# Replacements in an antibody Fv directed at ferredoxin CarAc

The target is ferredoxin CarAc from Pseudomonadota (residues unprefixed): MTIIQRSVWVNLMAERTALCQASSLEVGAMARFEVAGEDPLLLINDGGEFRLIDDDCTHAIASLSEGRLEGGVIFCPLHGGSFDIRTGKARSLPCKQTLRTHKVSVKDGVVYYEG

The starting Fv (chains prefixed H: and L:, each numbered sequentially): VH: EVQLVQSGAEVKKPGASVKVSCKASGYKYTHNWFYWVRQAPGQGLEWIGEIFPEDSDTNFNEKFKSRATLTVDTSTSTAYLELSSLRSEDTAVYYCARSNRLAYWGQGTLVTVSS VL: DIQMTQSPSSLSASVGDRVTITCKASQNIDIGVAWFQQKPGKAPKGLIYSVKLLQSGVPSRFSGSGSGTDFTLTISSLQPEDFATYYCQQHYDDEQTFGQGTKVEIK

This is the structural model for those sequences.
């Protein structure tokens, strides 16, 4: 029993999920992750600071990882809507519902989803 | 596991209303659309509408807009479809689905409208 | 609203065959297409979204292609579990629509 046996307190303590090595995601790059029990997540290296947001566009069935990242704004690949990657707030129509943001940390060179 | 469990089959007379429930469980975070789709016997899929739980924003198939009401109880993670002024043509299996690329579907609820 | 027309409406095929199903939109919908599989008595299952992105757990023999108005679902080597009805869906417009379905039957 490898990953789940590591912790007898899995659901009693907030478990963090290792996503990647911090060095593996260049500044300005992004990567999609699938985490059990979650919708897909999008990790962004924003000028050396990691941001984690939902990968699903709130307007359309579209992956933001397939979109364009410019100046702290992520553009959905469908319809040209966009979001602020720091707050998740919609920046342009037709997007209007707020995109969720998630806690992330870097420890010993590893980027973690904090739940 | 993400699961969508719907209410049981219903038999209704023309002119009545029906309310179908869809309880979602197994999500760590939920912030995306509930979808409603129906399928008449021997027919294809027909989209009815969708609701965003956090702000109750909705979109509808024009065909159903005047007769369908979508609601969500966020405290129980349960979505509801109410369809009024039922006709025999409304006999169908009614499905809920969660937006996550429509990856999660309820088991369906048979509604039979007989004169 | 945007109409989605699938072809063929049904087809017969053998295990191992390459199967191609097409879907034509009544207007340009960019990449706003998803594909679903449904077996008798069961809820639909998502296969592909945004034209070509596989849903989690969907075998790699399924692929999607197209853009604009013409879209294709391909099963590279049909398996026994693939005999089902397949639907395309557009989600480009707020008022979403499904194609009429394509039934894939054993030959």
């Amino acid at each position: 029993m490898t990953i789940i046996q590591r912790s007898v307190w899995v659901n009693l303590m907030a478990e963090r999920t290792a996503l990647c090595q911090a060095s593996s995601l260049e500044v300005g790059a992004m990567a999609r992750f699938e985490v059990a029990g979650e919708d897909p997540l999008l990790l962004i290296n924003d000028g050396g600071e990691f941001r984690l947001i939902d990968d699903d566009c709130t307007h359309a069935i579209a992956s933001l990882s397939e979109g364009r990242l410019e100046g702290g704004v992520i553009f959905c690949p469908l319809h040209g809507g966009s979001f602020d990657i720091r707050t998740g707030k919609a920046r342009s129509l037709p997007c209007k519902q707020t995109l969720r943001t998630h806690k992330v940390s870097v420890k010993d060179g590893v980027v973690y989803y904090e739940g | 596991e993400v699961q969508l469990v719907q209410s049981g089959a219903e038999v209704k007379k023309p002119g009545a209303s029906v309310k179908v429930s869809c309880k979602a469980s197994g999500y760590k975070y939920t912030h995306n659309w509930f979808y409603w789709v129906r399928q008449a016997p021997g027919q294809g899929l027909e989209w009815i509408g969708e609701i965003f739980p956090e702000d109750s924003d909705t979109n509808f198939n024009e065909k159903f807009k005047s007769r369908a009401t979508l609601t969500v109880d966020t405290s129980t993670s349960t979505a509801y479809l109410e369809l009024s002024s039922l006709r025999s043509e409304d006999t169908a299996v009614y499905y809920c689905a969660r937006s996550n690329r429509l990856a999660y579907w309820g088991q369906g609820t048979l509604v039979t409208v007989s004169s | 609203d945007i109409q989605m027309t699938q072809s063929p409406s049904s087809l017969s095929a053998s295990v191992g065959d390459r199967v191609t199903i097409t879907c034509k939109a009544s207007q340009n919908i960019d990449i706003g297409v998803a594909w679903f599989q449904q077996k008798p008595g069961k809820a639909p299952k998502g296969l592909i979204y945004s034209v070509k992105l596989l849903q989690s757990g969907v075998p790699s023999r399924f692929s999607g292609s197209g853009s604009g108005t013409d879209f294709t679902l391909t099963i590279s080597s049909l398996q026994p579990e693939d005999f089902a009805t397949y639907y395309c869906q557009q989600h480009y417009d707020d008022e979403q629509t499904f194609g009429q379905g394509t039934k894939v039957e054993i030959k």

None of these binders has been made or assayed; all structures and binding effects are computed predictions.

## H:H31V + L:I31T

Valine replaces H:His31, which rests against target Arg100, and threonine replaces L:Ile31, which meets target Pro77. Computed binding is essentially unchanged, so the starting design remains the current lead. H:Val31 has no lasting partner, L:Thr31 grazes Leu78, and H:Leu102 leaves Ile61. Neither original side chain appears essential.

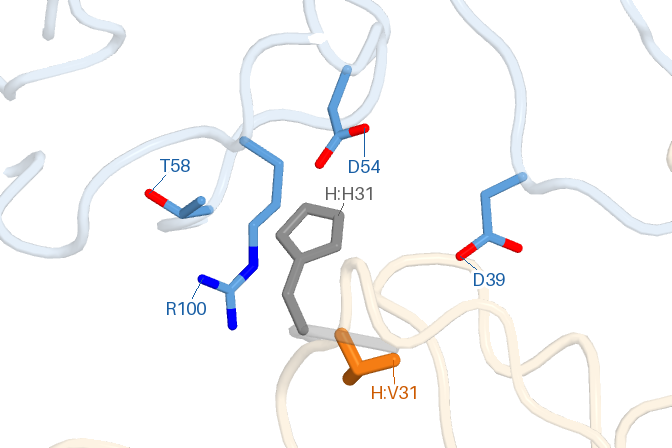
H:H31V near target Asp39, Asp54, Thr58 and Arg100, with the old side chain gray, the new one orange and target residues blue. Dashes in these pictures mark polar contacts in a single prediction; the description keeps to bonds found in a majority of the models.

## H:D55N

H:Asp55, hydrogen-bonded to target Gln97, becomes its neutral amide. The mutant underperforms in silico. H:Asn55 keeps the bond and H:Asn32 gains one to Asp39, so the contacts do not explain the decline. The negative charge itself may matter.

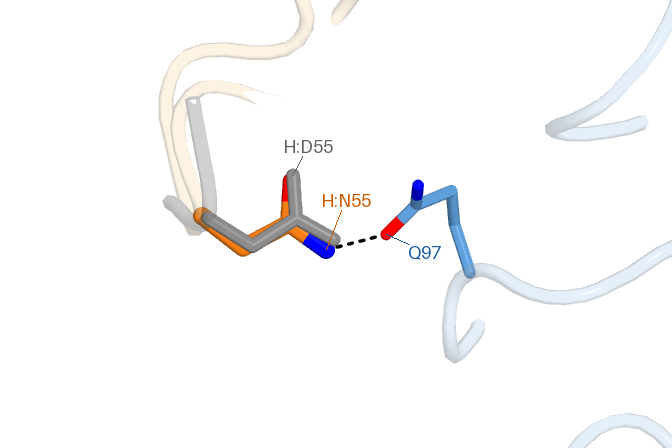
H:D55N beside target Gln97.

## H:F52E + H:L102I + L:I31V

Glutamate, isoleucine and valine replace H:Phe52, H:Leu102 and L:Ile31, which contact target Gln97, Ile61 and Pro77 respectively. Computed binding goes down sharply. The complex cannot be modelled reliably. Exchanging a ring for a charge is the most drastic change, but its effect is not isolated.

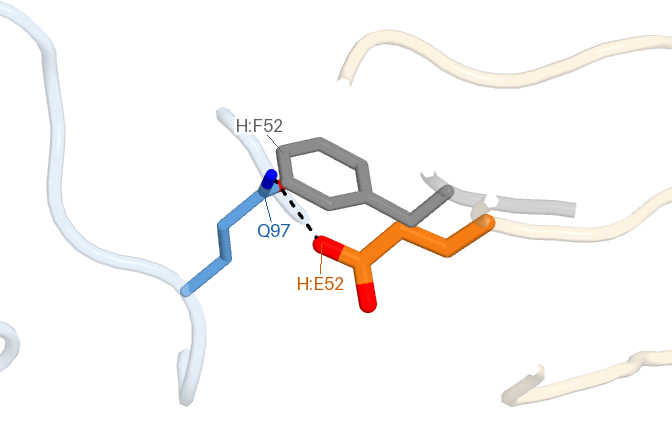
H:F52E beside target Gln97.

## H:Y27R + H:F52D

H:Tyr27, which skims target Gly37 and Asp39, becomes arginine, while H:Phe52, against Gln97, becomes aspartate. The pair is inferior by the score. Again no dependable placement emerges, consistent with Gln97 preferring an aromatic face to an acid at H:52.

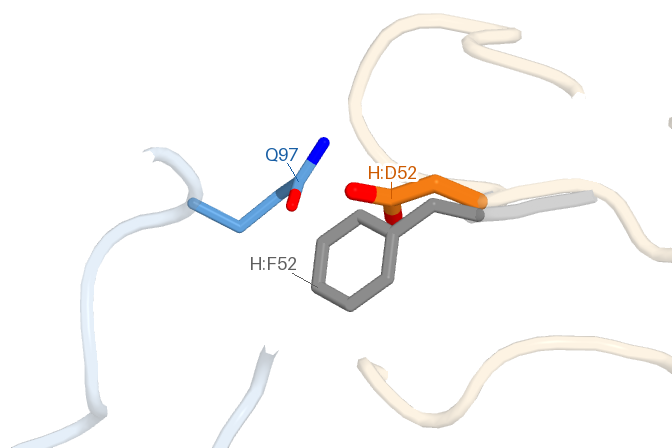
H:F52D near target Gln97, with the mutant laid onto the earlier design's pose.

## H:N100I

Isoleucine replaces H:Asn100, a CDR-H3 residue that only brushes target Asp56. This is predicted to improve binding greatly, and the mutant becomes the current lead.

H:Ile100 lies along Asp56, Thr58, His59 and Ala60. H:Asn32 and H:Tyr104 gain hydrogen bonds to Asp39, and L:His91 bonds backbone to backbone with Ile61, although H:Leu102 loses Ile61. The branched hydrocarbon probably covers loop surface that the polar amide fits poorly, helping its neighbours settle.

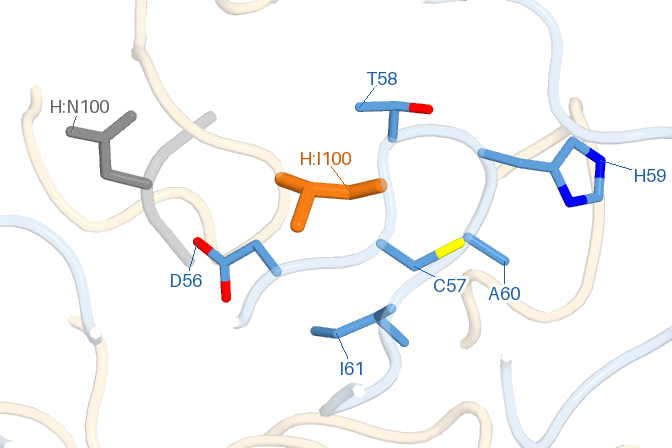
H:N100I against target Asp56 through Ile61, with the old binder laid onto the new pose.

## H:I100E + L:G32V + L:Y92R

Glutamate replaces H:Ile100 on target Asp56 and Thr58 through Ala60. Valine replaces L:Gly32, close to Ile61 and Leu78, and arginine replaces L:Tyr92, which covers Leu78 and His79. The mutant is far inferior by the score and has no trustworthy bound model. A carboxylate beside Asp56 plausibly causes repulsion, though the other replacements may contribute.

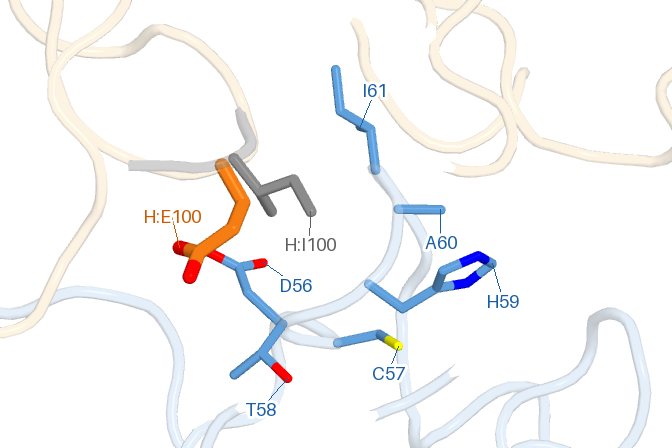
H:I100E with target Asp56 through Ile61.

## H:H31Q + H:I100N + L:G32A

H:His31, against target Thr98 and Arg100, becomes glutamine; H:Ile100, on the Asp56 loop, reverts to asparagine; and L:Gly32, near Ile61 and Leu78, becomes alanine. Computed binding falls steeply.

H:Gln31 retains Arg100 and L:Ala32 meets Leu78. H:Asn100 touches Asp56 and bonds to the Cys57 backbone but gives up Thr58 through Ala60, while H:Tyr104 loses Asp39. The reversion is the likeliest cause, since it undoes an isolated gain.

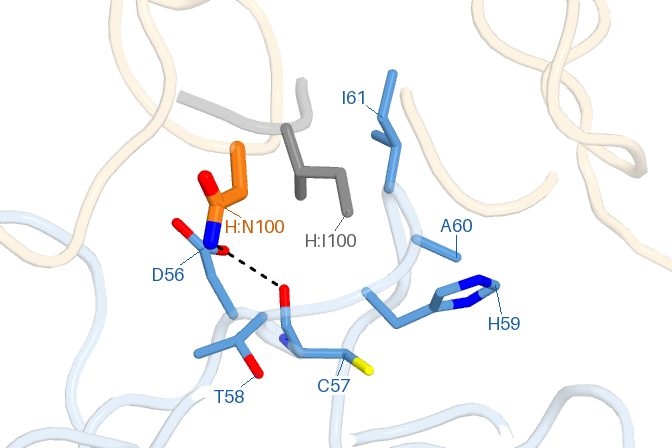
H:I100N along target Asp56 through Ile61.

## H:N32E + L:D94L

Glutamate and leucine replace H:Asn32 and L:Asp94, hydrogen-bond partners of target Asp39 and His59 respectively. Together they are predicted to impair binding severely. H:Glu32 forms a salt bridge with Arg100 and L:Leu94 leans on His59, but His59 loses its bonds to both L:93 and L:94, and H:Asp55 releases Gln97. These polar losses may outweigh the new ion pair.

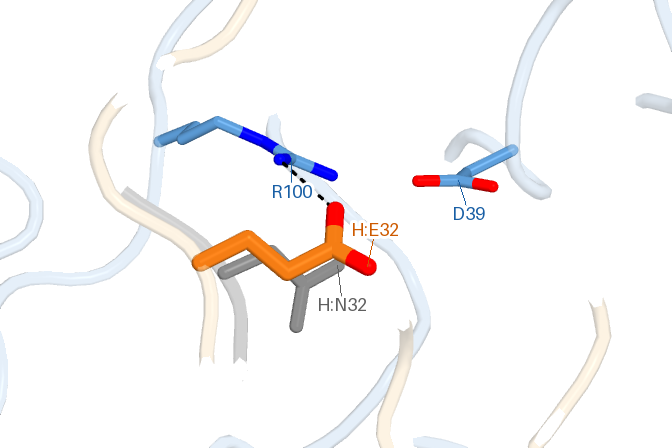
H:N32E with target Asp39 and Arg100.

## H:F52L + H:Y104N + L:Y92S

Smaller residues replace three aromatics: H:Phe52 on target Gln97, H:Tyr104 bonded to Asp39, and L:Tyr92 on Leu78 and His79. The mutant underperforms badly in silico. Its placement is uncertain; lost ring surface is a plausible cause, but no single site can be blamed.

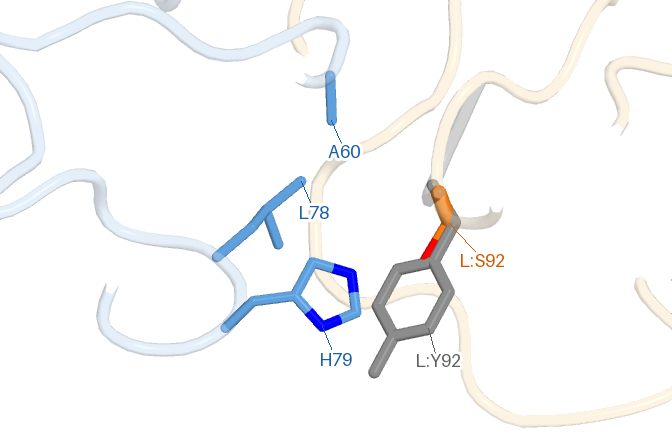
L:Y92S near target Ala60, Leu78 and His79, with the mutant laid onto the earlier design's pose.

## H:D55N + L:G32D

H:Asp55, bonded to target Gln97, becomes asparagine, and L:Gly32, bordering Ile61 and Leu78, becomes aspartate. Computed binding drops heavily, and no reliable complex results. H:D55N is already unfavorable alone, and a charge beside two hydrocarbon side chains probably adds a desolvation cost.

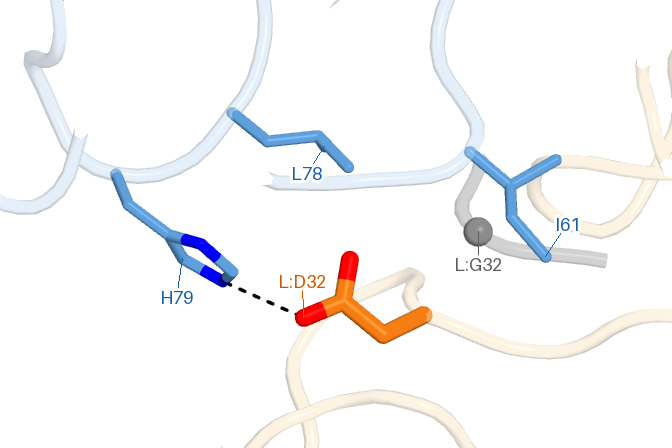
L:G32D near target Ile61, Leu78 and His79.

## H:Y27L + H:I100W + L:S50T

Leucine replaces H:Tyr27, now bonded to target Asp39; tryptophan replaces H:Ile100 on the Asp56 loop; and threonine replaces L:Ser50, which skirts Ile61 through Ser63. By the score, the result is markedly inferior.

H:Leu27 meets Glu38 and L:Thr50 bonds to the Ile61 backbone. H:Trp100 contacts Pro40 and Asp56 but not Thr58 through Ala60, and H:Arg101 loses Asp39 and Pro40. Despite new contacts elsewhere, the indole may be too bulky for isoleucine's place.

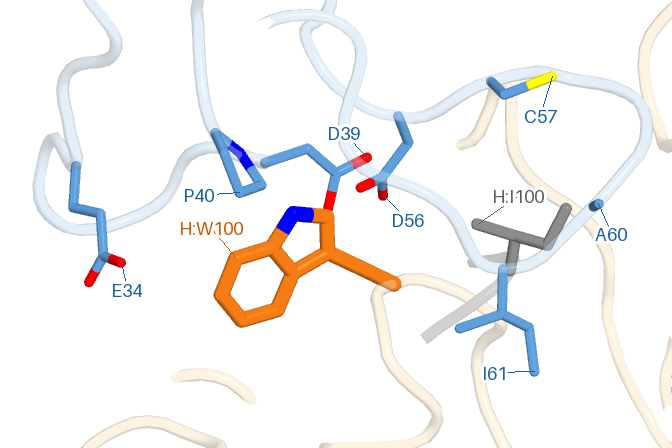
H:I100W among target residues including Asp39, Pro40, Asp56 and Ala60.

## H:Y29F + L:D30K

H:Tyr29, which touches target Arg100 and His102 and bonds to Tyr113, loses its hydroxyl, while L:Asp30, on Leu78, becomes lysine. Computed binding goes down. L:Lys30 keeps Leu78 and bonds to its backbone, but H:Phe29 disengages and L:Asp93 loses its bond to His59. Either loss could be responsible.

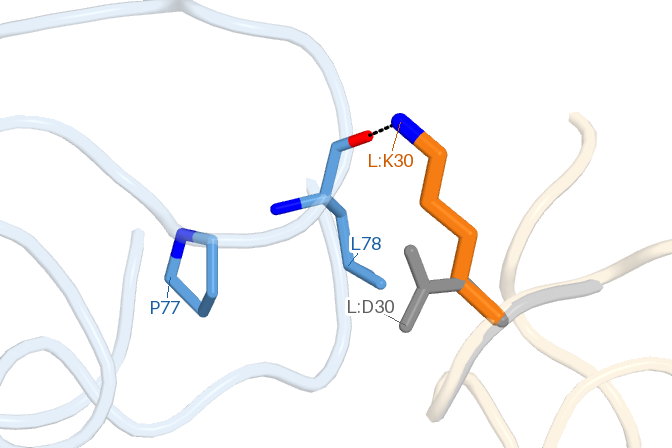
L:D30K beside target Pro77 and Leu78.

## H:H31S + L:I31T

Serine replaces H:His31, against target Thr98 and Arg100, and threonine replaces L:Ile31, against Pro77 and Leu78. This mutant outperforms the current lead in silico, and both replacements are carried forward. H:Ser31 only grazes Arg100, L:Thr31 lightly meets Ile61 and Leu78, and H:Asn32 loses its bond to Asp39. These sparser contacts do not account for the gain.

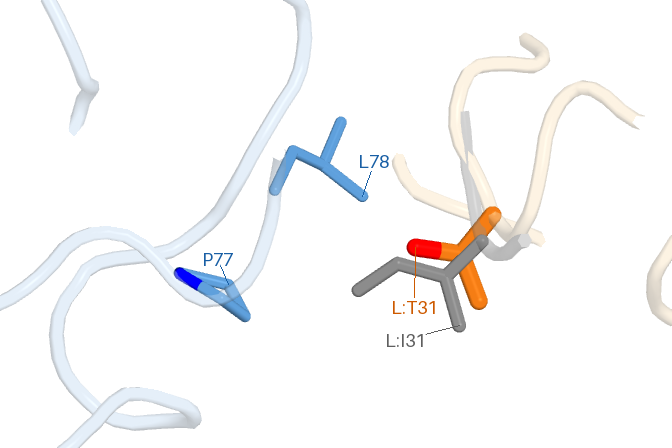
L:I31T beside target Pro77 and Leu78.

## H:S31D + H:D55N + H:Y104N

H:Ser31, near target Arg100, becomes aspartate, and asparagines replace H:Asp55 and H:Tyr104, bonded to Gln97 and Asp39 respectively. The combination is predicted to impair binding strongly. With no credible bound model, the cause is uncertain, though a shorter H:104 probably cannot reach Asp39, compounding the cost of H:D55N.

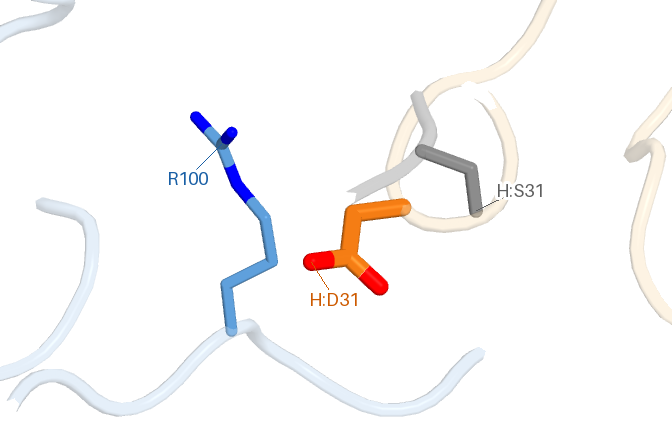
H:S31D near target Arg100, with the mutant laid onto the earlier design's pose.

## H:T30V + H:D55E + L:L53F

Valine replaces H:Thr30, which has no regular target partner; glutamate replaces H:Asp55, bonded to Gln97; and phenylalanine replaces L:Leu53, which skims Arg32, Ser63 and Glu66. Computed binding stays about level, and the current lead is retained.

H:Val30 remains free, H:Glu55 touches Gln97 and bonds to Thr98, and L:Phe53 settles against leucine's former neighbours. L:Lys52 gains a salt bridge to Glu66 while H:Asp57 loses one to Lys96, so gains and losses may cancel.

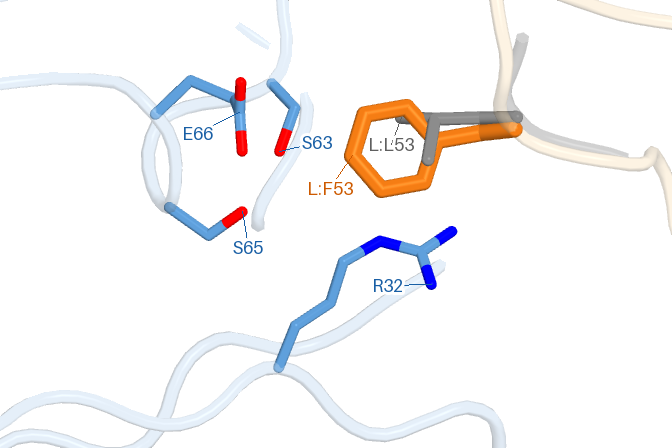
L:L53F with target Arg32, Ser63, Ser65 and Glu66.

## H:I100G

Glycine removes the side chain of H:Ile100, which spans target Asp56 and Thr58 through Ile61. The mutant underperforms by a wide margin in silico. Only faint contact with Asp56 and Ile61 survives, and the H:Tyr104 bond to Asp39 and the L:His91 backbone bond to Ile61 disappear. Isoleucine thus seems to support the surrounding interface too.

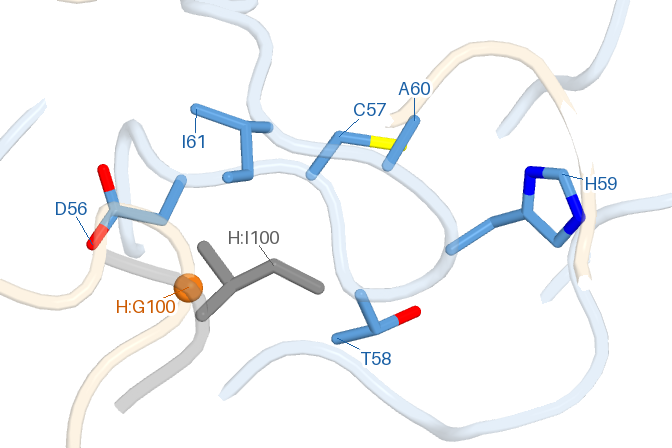
H:I100G against target Asp56 through Ile61.

## L:D93Y

Tyrosine replaces L:Asp93, in marginal contact with target His59 and His79. Computed binding goes down substantially. L:Tyr93 finds no persistent partner, but so small a contact loss hardly explains the result. Aspartate may help shape CDR-L3 or contribute through its charge.

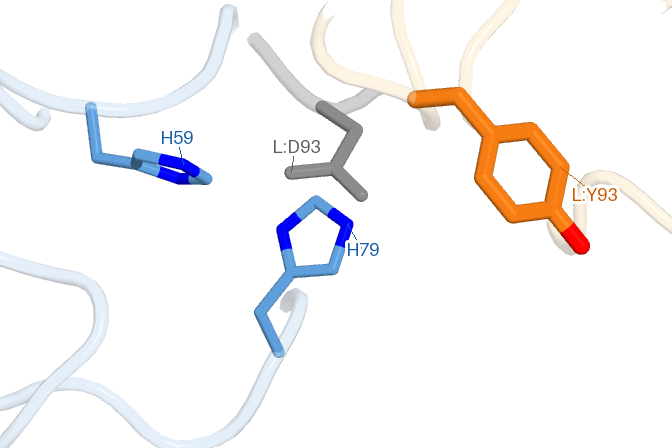
L:D93Y near target His59 and His79.

## H:N32S + L:G32A + L:Y92R

Serine replaces H:Asn32, near target Asp39 and Arg100; alanine replaces L:Gly32, near Ile61 and Leu78; and arginine replaces L:Tyr92, on Leu78 and His79. The mutant is superior by the score and becomes the current lead.

H:Ser32 is unengaged and L:Ala32 stays in light contact. L:Arg92 loses Leu78 but still lies against His79 and keeps the backbone hydrogen bond to it, which needs no ring. Elsewhere, H:Ser31 meets Arg100, H:Glu54 bonds to Thr98 and L:Asp93 rests on His59. The benefit may therefore be indirect, and no single replacement can be credited.

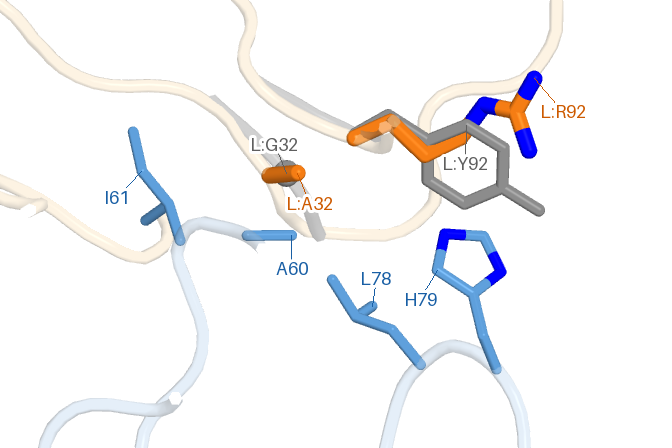
L:Y92R and L:G32A with target Ala60, Ile61, Leu78 and His79.

## H:H31S + H:N32S + H:N100I + L:I31T + L:G32A + L:Y92R

The best design overall, predicted to bind far better than the start, is: VH: EVQLVQSGAEVKKPGASVKVSCKASGYKYTSSWFYWVRQAPGQGLEWIGEIFPEDSDTNFNEKFKSRATLTVDTSTSTAYLELSSLRSEDTAVYYCARSIRLAYWGQGTLVTVSS VL: DIQMTQSPSSLSASVGDRVTITCKASQNIDTAVAWFQQKPGKAPKGLIYSVKLLQSGVPSRFSGSGSGTDFTLTISSLQPEDFATYYCQQHRDDEQTFGQGTKVEIK

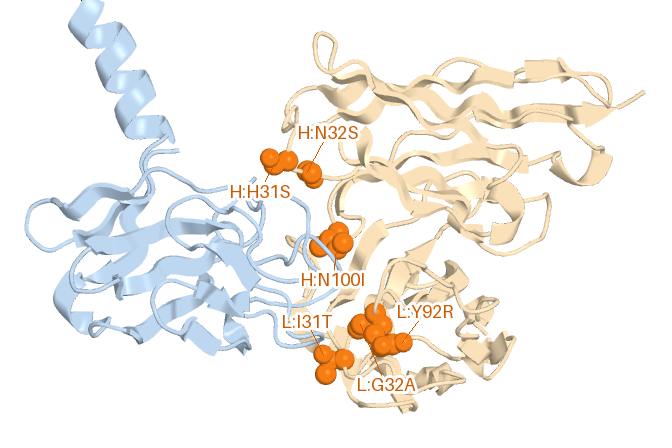
The final complex, with the target pale blue, the binder pale orange and side chains that differ from the start as orange spheres.

The predictions most clearly favor a medium-sized, branched hydrophobic residue at H:100, where isoleucine covers target Asp56, Ala60 and Ile61. Asparagine and glycine are much poorer, as are combinations containing glutamate or tryptophan. Nearby, H:Arg101 pairs with the acidic Asp39 and Asp56, H:Tyr27 and H:Tyr104 bond to Asp39, and H:Trp33 bonds to the Thr58 backbone.

Around target Lys96 through Thr98, the models favor aromatic H:Phe52 alongside the acids H:Glu54, H:Asp55 and H:Asp57. In the light chain, L:Tyr49 and L:His91 flank Ile61, while L:Asp93 and L:Asp94 bond to His59. L:92 can engage His79 as either tyrosine or arginine, and the leading designs keep L:32 as small as glycine or alanine.

The predictions argue against asparagine at H:55 and tyrosine at L:93. On the weaker evidence of combined replacements, they also discourage removing the rings at H:52 and H:104, placing leucine at L:94, or putting valine or aspartate at L:32.